# A minibinder against Mediator subunit 6

The target is Mediator of RNA polymerase II transcription subunit 6, from Agaricomycetes: MSDQEWEIRTGRAIYVLQQTLPDFFEIGLVAAVDQAEGPAMNDGNLLRKGGKVPGRDDVEEIYSPKVTLSYTPPTALPPPFPRTLHLEGLPLYMASSVFVRHTMKALYTDLSVELRKMTVQSSASRSNNSASGFGQVPPSSESANPRDSLHRRQKSMFVRFGVSGKNRVSGAKGEWDVASTYTFSPISGLISTHTINNIHPAPHLSAYDMLRVGLRKLGLAGNDSEPKPGIGAGAACEGKNS

The starting design is a 70-residue minibinder: DFDFKKLSKEEKKKVIEKQVKKTIKNVIKYLKEIKKALGGDSSKAQRQLLTFAAYFLAPLLDNIEDILKQ

Here is the predicted structure of the unmutated complex.
């Protein structure tokens, strides 16, 4: 695709995130835009049908089918937890968003999301530091396109947002500050990675102990068994009711 | 239906622990439904979902636990 089409596609994805993230708890994660009607999607139940929606042919996706989600807690969690959470693929990415939305709504009322900061960085970001100016800013370089269009197609977006809610049982206020970085495919212009940089406040180790105990009683904690062919893998799978 | 503020510190802890356990059970049930929708028995997909659930739930639950420790 041309550099102009790539910029349009990445800009569209940024626009969709900017417009829809504040409504996350009401409408869920928006993963596509209707070219005629914009980012509004009426179907909120994408998981049950594998993301099938009416008018799919007229809708532009904003996520790569191979999108990944990553989060590295600031403090290493105790074994058997890995250092970094990693999800691969759009189906699991969408599943995780539905999980977050439903879990938060089950725990809290009055949920809201506030977009606090959004900053786009690209290989031309050094020139973009003066983008607040009116009129034309002289380009710092007139480099010919034959060098490397993939080098010029390096773009990321930093997003910082606040989440707040009221605990349904205690009435206590929960409040989180989340920072994430999205990157874009230099080939397709679709979001290719989502890295959660920070969640503040960070979890305490005692919260993970409670989770491990609960998951272990249901046969899900410590899915640390070798892939399927072992005795432990079979038992673990049945314990998880998979 | 009950007044959480009138409970003793020990009673508050028990109520919060019950809420956490119930939430974990509901999350696990939901993850099983997602796994069915995504095509069944992929052990990699199950591991990724369960690991994600464990990591993501911990930050969401810390506010509750911190309240109990005060």
């Amino acid at each position: 695709m041309s550099d102009q089409e790539w910029e349009i596609r990445t800009g569209r994805a940024i626009y969709v995130l900017q417009q829809t993230l504040p409504d996350f708890f009401e409408i869920g994660l928006v993963a596509a835009v209707d070219q005629a009607e914009g980012p509004a999607m009426n179907d909120g139940n994408l998981l049950r049908k594998g993301g099938k929606v009416p008018g799919r042919d007229d809708v532009e996706e904003i996520y790569s089918p191979k999108v990944t989600l990553s989060y590295t807690p600031p403090t290493a969690l105790p074994p058997p937890f890995p250092r970094t959470l990693h999800l691969e693929g759009l189906p699991l990415y969408m599943a995780s968003s539905v999980f977050v939305r439903h879990t938060m709504k089950a725990l809290y009322t009055d949920l809201s999301v506030e977009l606090r900061k959004m900053t786009v960085q690209s290989s031309a970001s050094r020139s973009n530091n003066s983008a607040s100016g009116f009129g034309q800013v002289p380009p710092s370089s007139e480099s010919a396109n034959p060098r490397d269009s993939l080098h010029r197609r390096q773009k990321s977006m930093f997003v910082r947002f606040g989440v707040s809610g009221k605990n349904r049982v205690s009435g206590a206020k929960g409040e989180w500050d989340v920072a994430s970085t999205y990157t874009f495919s230099p080939i397709s212009g679709l979001i290719s990675t989502h890295t959660i940089n920070n969640i503040h406040p960070a979890p305490h180790l005692s919260a993970y102990d409670m989770l491990r105990v609960g998951l272990r009683k249901l046969g899900l904690a410590g899915n640390d068994s070798e892939p399927k062919p072992g005795i432990g893998a079979g038992a673990a799978c049945e314990g998880k009711n998979s | 239906d009950f007044d959480f503020k009138k409970l003793s510190k020990e009673e508050k802890k028990k109520v919060i622990e019950k809420q956490v356990k119930k939430t974990i059970k509901n999350v696990i049930k939901y993850l099983k439904e997602i796994k069915k929708a995504l095509g069944g028995d992929s052990s990699k997909a199950q591991r990724q979902l369960l690991t994600f659930a464990a990591y993501f739930l911990a930050p969401l639950l810390d506010n509750i636990e911190d309240i109990l420790k005060q």

The target site combines hydrophobic helix surfaces around F99, M104 and M210, a strand running through L85 to E88, and loops bearing Y108 and H204. The binder has two helices, and its starting position on the target is uncertain. All structures and binding effects here are computed, not measured. Each trial alters the incumbent, the best binder so far.

## The two binder helices and the target's H204 region

Trial 1 makes Q48K in the binder's second helix, and predicted affinity falls. The substitution adds a positive charge, but neither version is placed reliably, so no contact can be blamed.

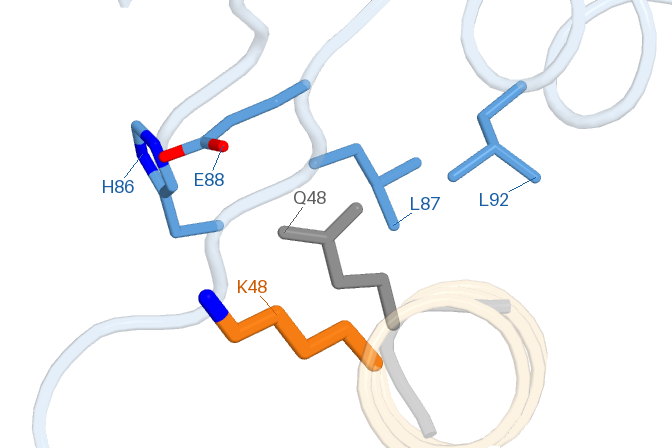
Q48K near target H86, L87, E88 and L92, with the old side chain gray, the new one orange and target residues blue. Each close-up shows one of several predicted models, with close polar atoms joined by dashes; the text goes by what most predictions agree on, which may be fewer bonds.

Trial 2 puts V20P in the first helix, with a negative predicted effect. The placement is still unresolved. Proline lacks the backbone NH that a helix uses for hydrogen bonding, so it may disturb the fold.

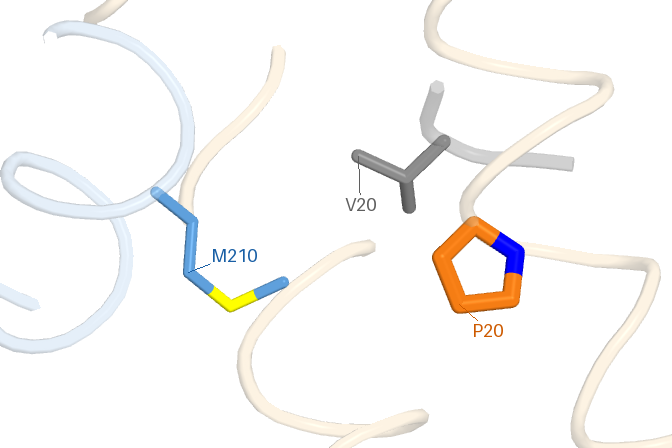
V20P beside target M210.

With D62N in trial 3, predicted affinity rises, and this design becomes the incumbent. A credible pose emerges, in which N62 lies against target P203 and H204 and hydrogen-bonds to the backbone of A202 and H204. An amide can donate hydrogen bonds where a carboxylate cannot, which may suit this loop.

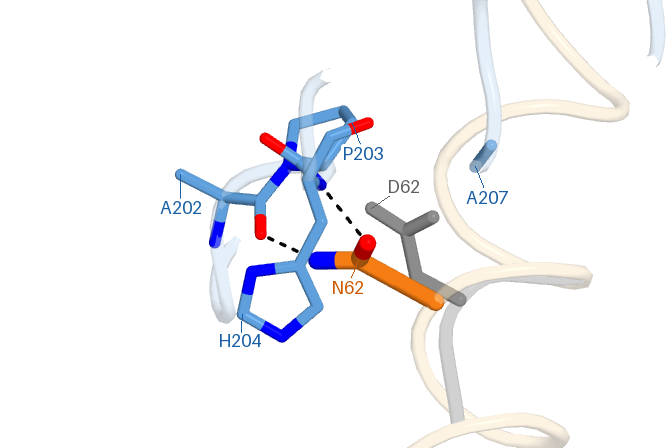
D62N with target A202, P203, H204 and A207.

Trial 4 pairs V27A with N63D. The predicted effect is positive, and both are carried forward. The smaller A27 still touches target F99. D63 keeps the hydrogen bond to target Y108 and now also rests against that ring and W176. Neither substitution can be credited alone.

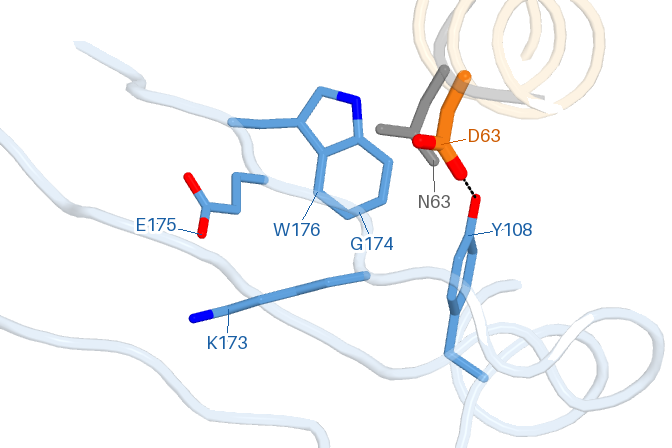
N63D with target Y108, W176 and neighboring residues.

Trial 5 tests E65L, and predicted affinity rises sharply, giving a new incumbent. The glutamate hydrogen-bonded to target S206 and lay against M210. Leucine keeps only the M210 contact, while binder I64 gains one with target L107. A nonpolar side chain probably suits the methionine well enough to outweigh the lost bond.

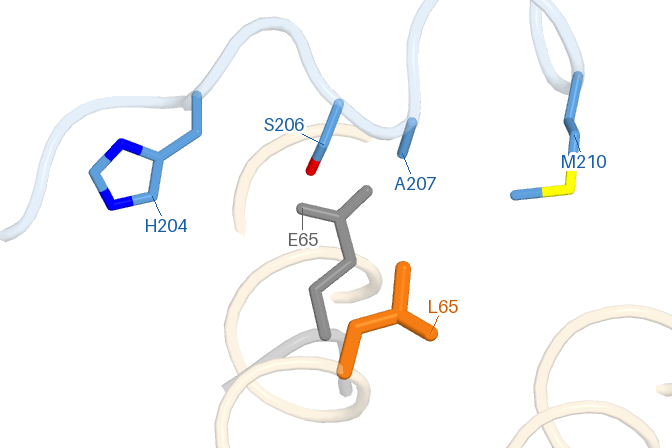
E65L with target H204, S206, A207 and M210.

## The target's L87 strand and F99 helix

In trial 6, Q48E leaves predicted affinity about level, so the incumbent stays. Both side chains touch target H86, L87 and L92 and hydrogen-bond to the E88 backbone. The added charge seems to matter little.

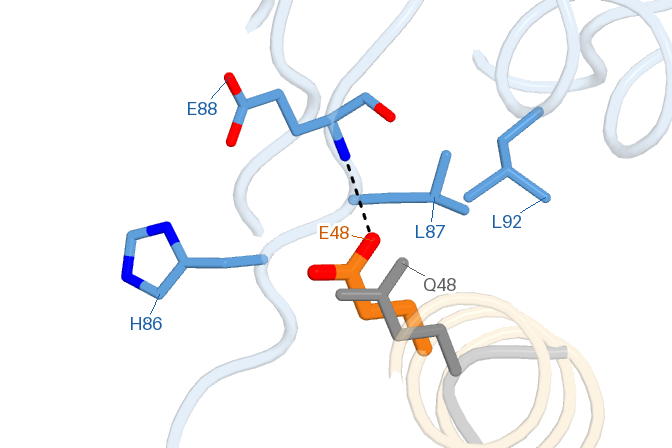
Q48E with target H86, L87, E88 and L92.

For F52S, in trial 7, the predicted effect is negative. The phenylalanine fills a pocket lined by target L69, L85, L87, S96, F99 and V100, whereas serine reaches only L85 and L87. Binder F56 shifts toward L69 and L85, leaving target F99, T103 and M104. The pocket appears to need hydrophobic bulk.

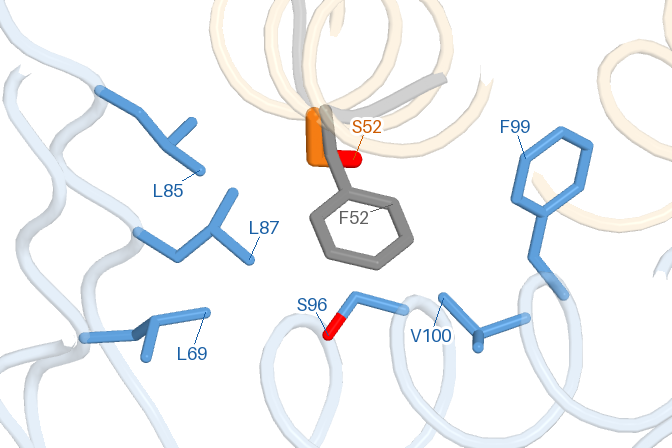
F52S among target L69, L85, L87, S96, F99 and V100.

Trial 8 combines V20F and A27W, and predicted affinity falls steeply. The new rings keep the old partners, target M210 and F99 respectively, but binder Y30, L31 and L38 lose contacts with target H102, F99 and P91. One or both rings may wedge the first helix away.

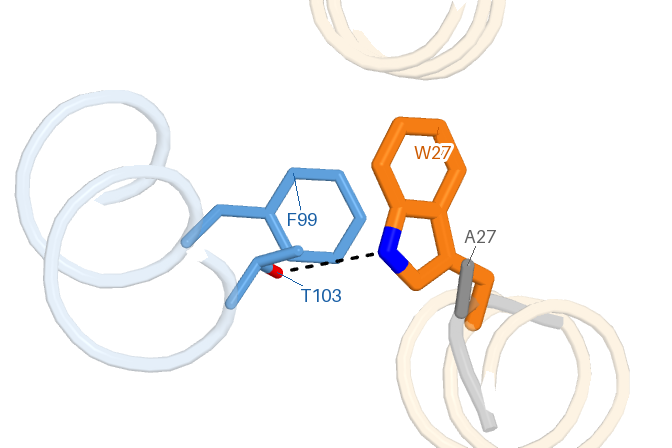
A27W beside target F99 and T103.

Trial 9 introduces I34P and I67E, with a strongly negative predicted effect. Position 34 trades target F99 for A95, and position 67, previously just grazing target S170 and A172, settles against S170. A proline distorting the first helix is a plausible cause, though the glutamate may contribute.

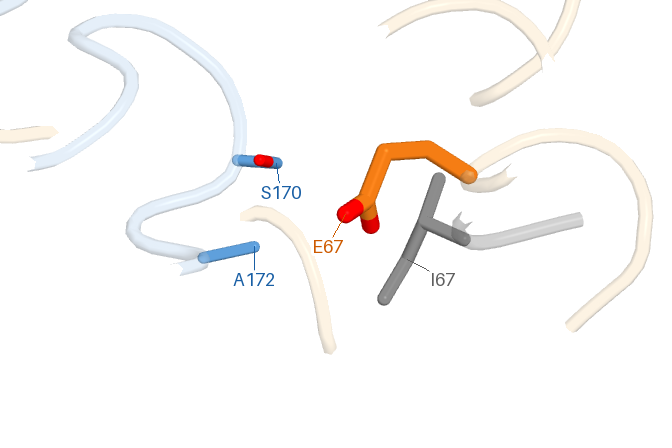
I67E near target S170 and A172.

## The target surface from H102 to Y108, and its flanks

Trial 10 makes L60F, and predicted affinity falls a long way. Leucine nestles among target M104, Y108 and W176. Phenylalanine retains M104 and W176 but meets Y108 through a backbone hydrogen bond instead. The contacts hardly explain so large a drop, although the rigid ring may fit poorly.

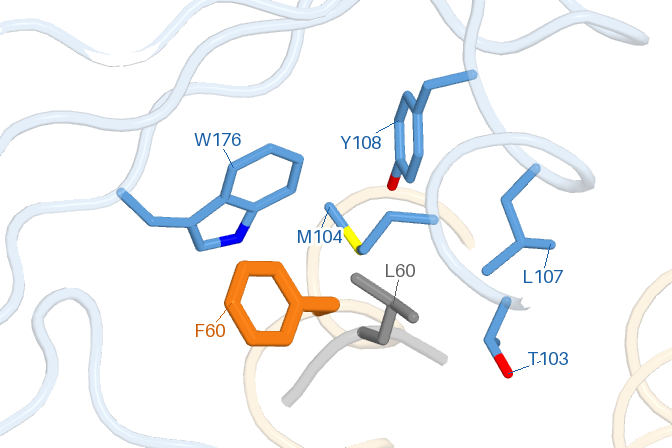
L60F with target T103, M104, L107, Y108 and W176.

Trial 11 brings Y30D and L61I. Predicted affinity rises, and both join the incumbent. Y30 lay across target V98, F99 and H102; D30 gives up V98, stays against F99 and hydrogen-bonds to H102. I61 keeps the leucine's contact with target L211 and adds A207. The gain could come from either the polar bond or the closer packing.

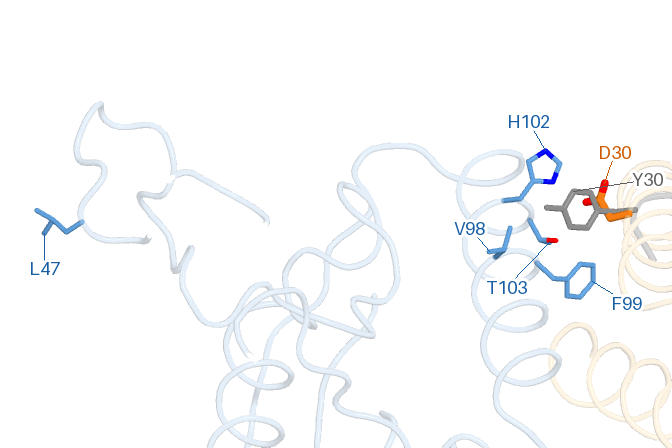
Y30D with target residues including V98, F99 and H102.

Together, F56H and I67Q have a neutral predicted effect in trial 12, and neither is kept. Histidine preserves the ring's contacts with target F99, V100 and M104, and replaces packing against T103 with a hydrogen bond. Q67 hydrogen-bonds to target S170 and touches A172, which isoleucine only brushed. Extra hydrogen bonds need not help, since polar groups also give up bonds to water.

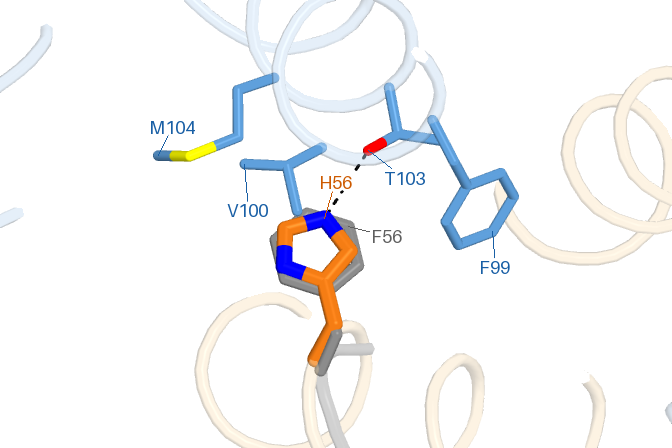
F56H with target F99, V100, T103 and M104.

Trial 13 couples Q48E with F56H, and predicted affinity holds steady, leaving the incumbent in place. E48 loses some packing against target E88 but keeps the bond to its backbone. H56 again bonds to target T103. Both look like even exchanges.

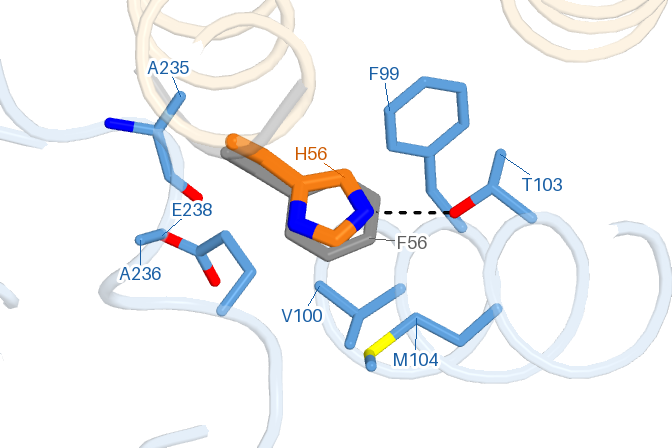
F56H with target residues including F99, T103 and M104.

In trial 14, I24L and T51E produce little change in predicted affinity and are set aside. L24 makes looser contact with target M210 and G214 than isoleucine did, and E51 keeps target P82 but loses L85. Binder Y55 and L60 gain contacts with target P82 and L107, perhaps compensating.

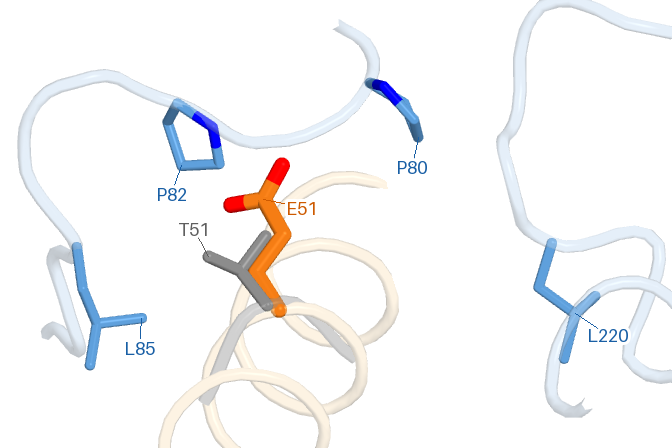
T51E with target P80, P82, L85 and L220.

## Along the binder's second helix

Trial 15 installs Q48Y and D63Y, and the predicted effect is heavily negative. Y48 touches only target L87, losing the bond to the E88 backbone. Y63 abandons the Y108 hydrogen bond and W176 contact, bonding instead to target N167 and the L107 backbone. The pose shifts, and binder Q19 loses its hold on target L107, N167 and V169. Either tyrosine may be too bulky for the original arrangement.

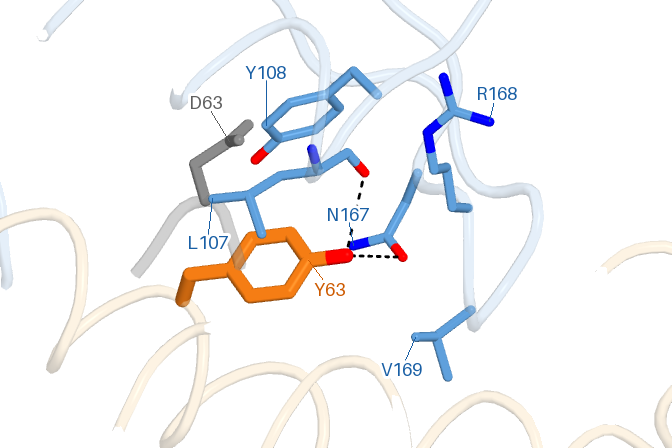
D63Y with target L107, Y108 and N167 to V169, the old binder laid onto the new pose.

With L49S and A54L in trial 16, predicted affinity falls markedly. Position 49 exchanges hydrophobic contact with target L92 for a hydrogen bond to S96. Position 54 leaves target F81 for P203, A207 and Y208, and the salt bridge from binder K44 to target E88 disappears. Lost packing at 49, crowding at 54, or both may reseat the helix.

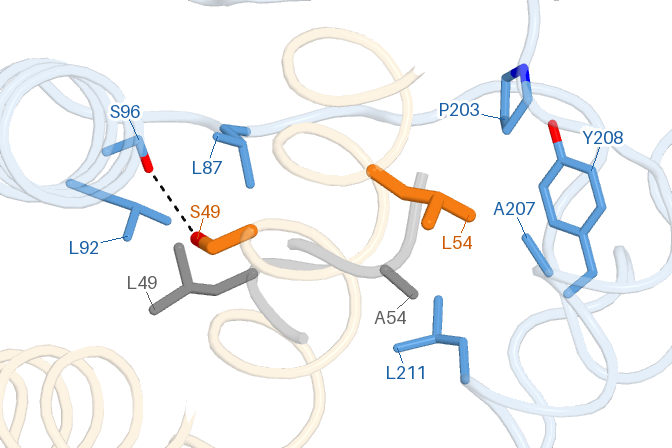
A54L and L49S with target residues including L92, S96, P203 and Y208, the old binder laid onto the new pose.

Trial 17 tests F56H alone. The predicted effect is negligible, and the incumbent keeps phenylalanine. Histidine still meets target F99, V100 and M104 and bonds to T103, suggesting that either flat ring can serve.

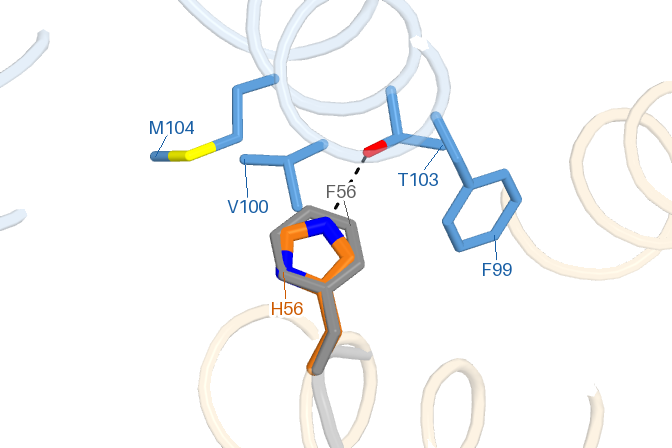
F56H beside target F99, V100, T103 and M104.

Trial 18 makes Q48S, and predicted affinity is essentially unchanged, so glutamine stays. Serine still touches target L87 and hydrogen-bonds to the backbone of H86 instead of E88. This strand edge seems to accept more than one polar partner.

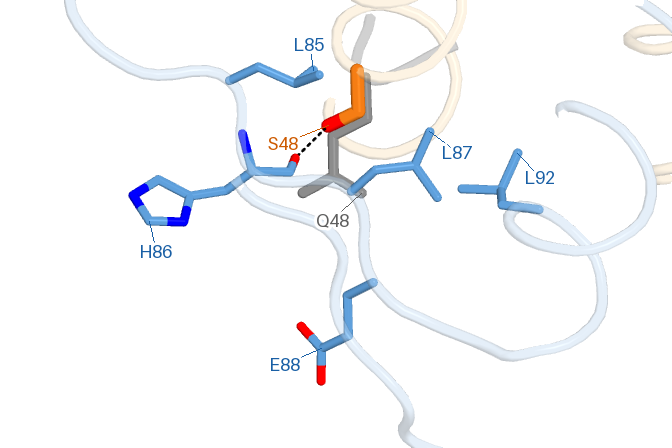
Q48S with target L85 to E88 and L92.

## The whole interface

The best design is the incumbent from trial 11, carrying V27A, Y30D, L61I, N62 in place of D62, N63D and E65L. Its modelled interface is confident, and its predicted affinity is far above that of the start.

Its sequence is: DFDFKKLSKEEKKKVIEKQVKKTIKNAIKDLKEIKKALGGDSSKAQRQLLTFAAYFLAPLINDILDILKQ

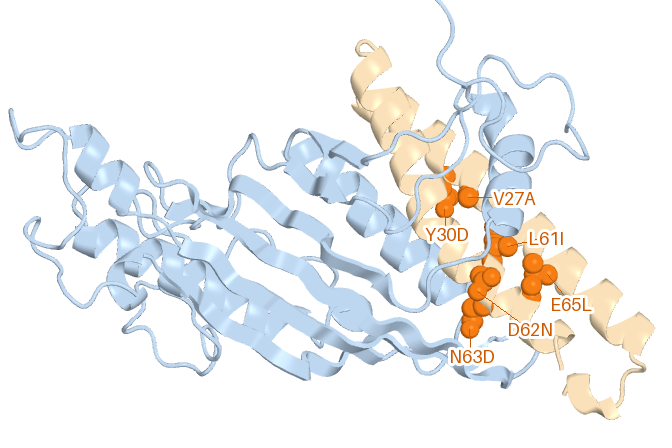
The final complex, with the target pale blue, the binder pale orange and side chains that differ from the start as orange spheres.

The predictions favor a hydrophobic core supplied mainly by the binder's second helix. Binder F52 fills the pocket between target L87 and F99, phenylalanine or histidine at 56 lies against M104, and leucine at 60 fits between M104 and W176. Binder I61 and L65 cover target A207, L211 and M210, with leucine at 65 giving the largest single predicted gain. Binder Y55, never varied, makes broad contact around target F81 and Y208.

Around that core, the predictions favor asparagine at binder position 62, facing the target's H204 backbone. Aspartates at 63 and 30 bond to target Y108 and H102, though each arrived with a second substitution. Position 48 accepts glutamine, glutamate or serine.

The predictions disfavor proline in the first helix, serine at 52, phenylalanine at 60 and, on evidence from an uncertain pose, lysine at 48. They also disfavor the tested pairs of large rings at 20 and 27 or at 48 and 63, and serine at 49 combined with leucine at 54.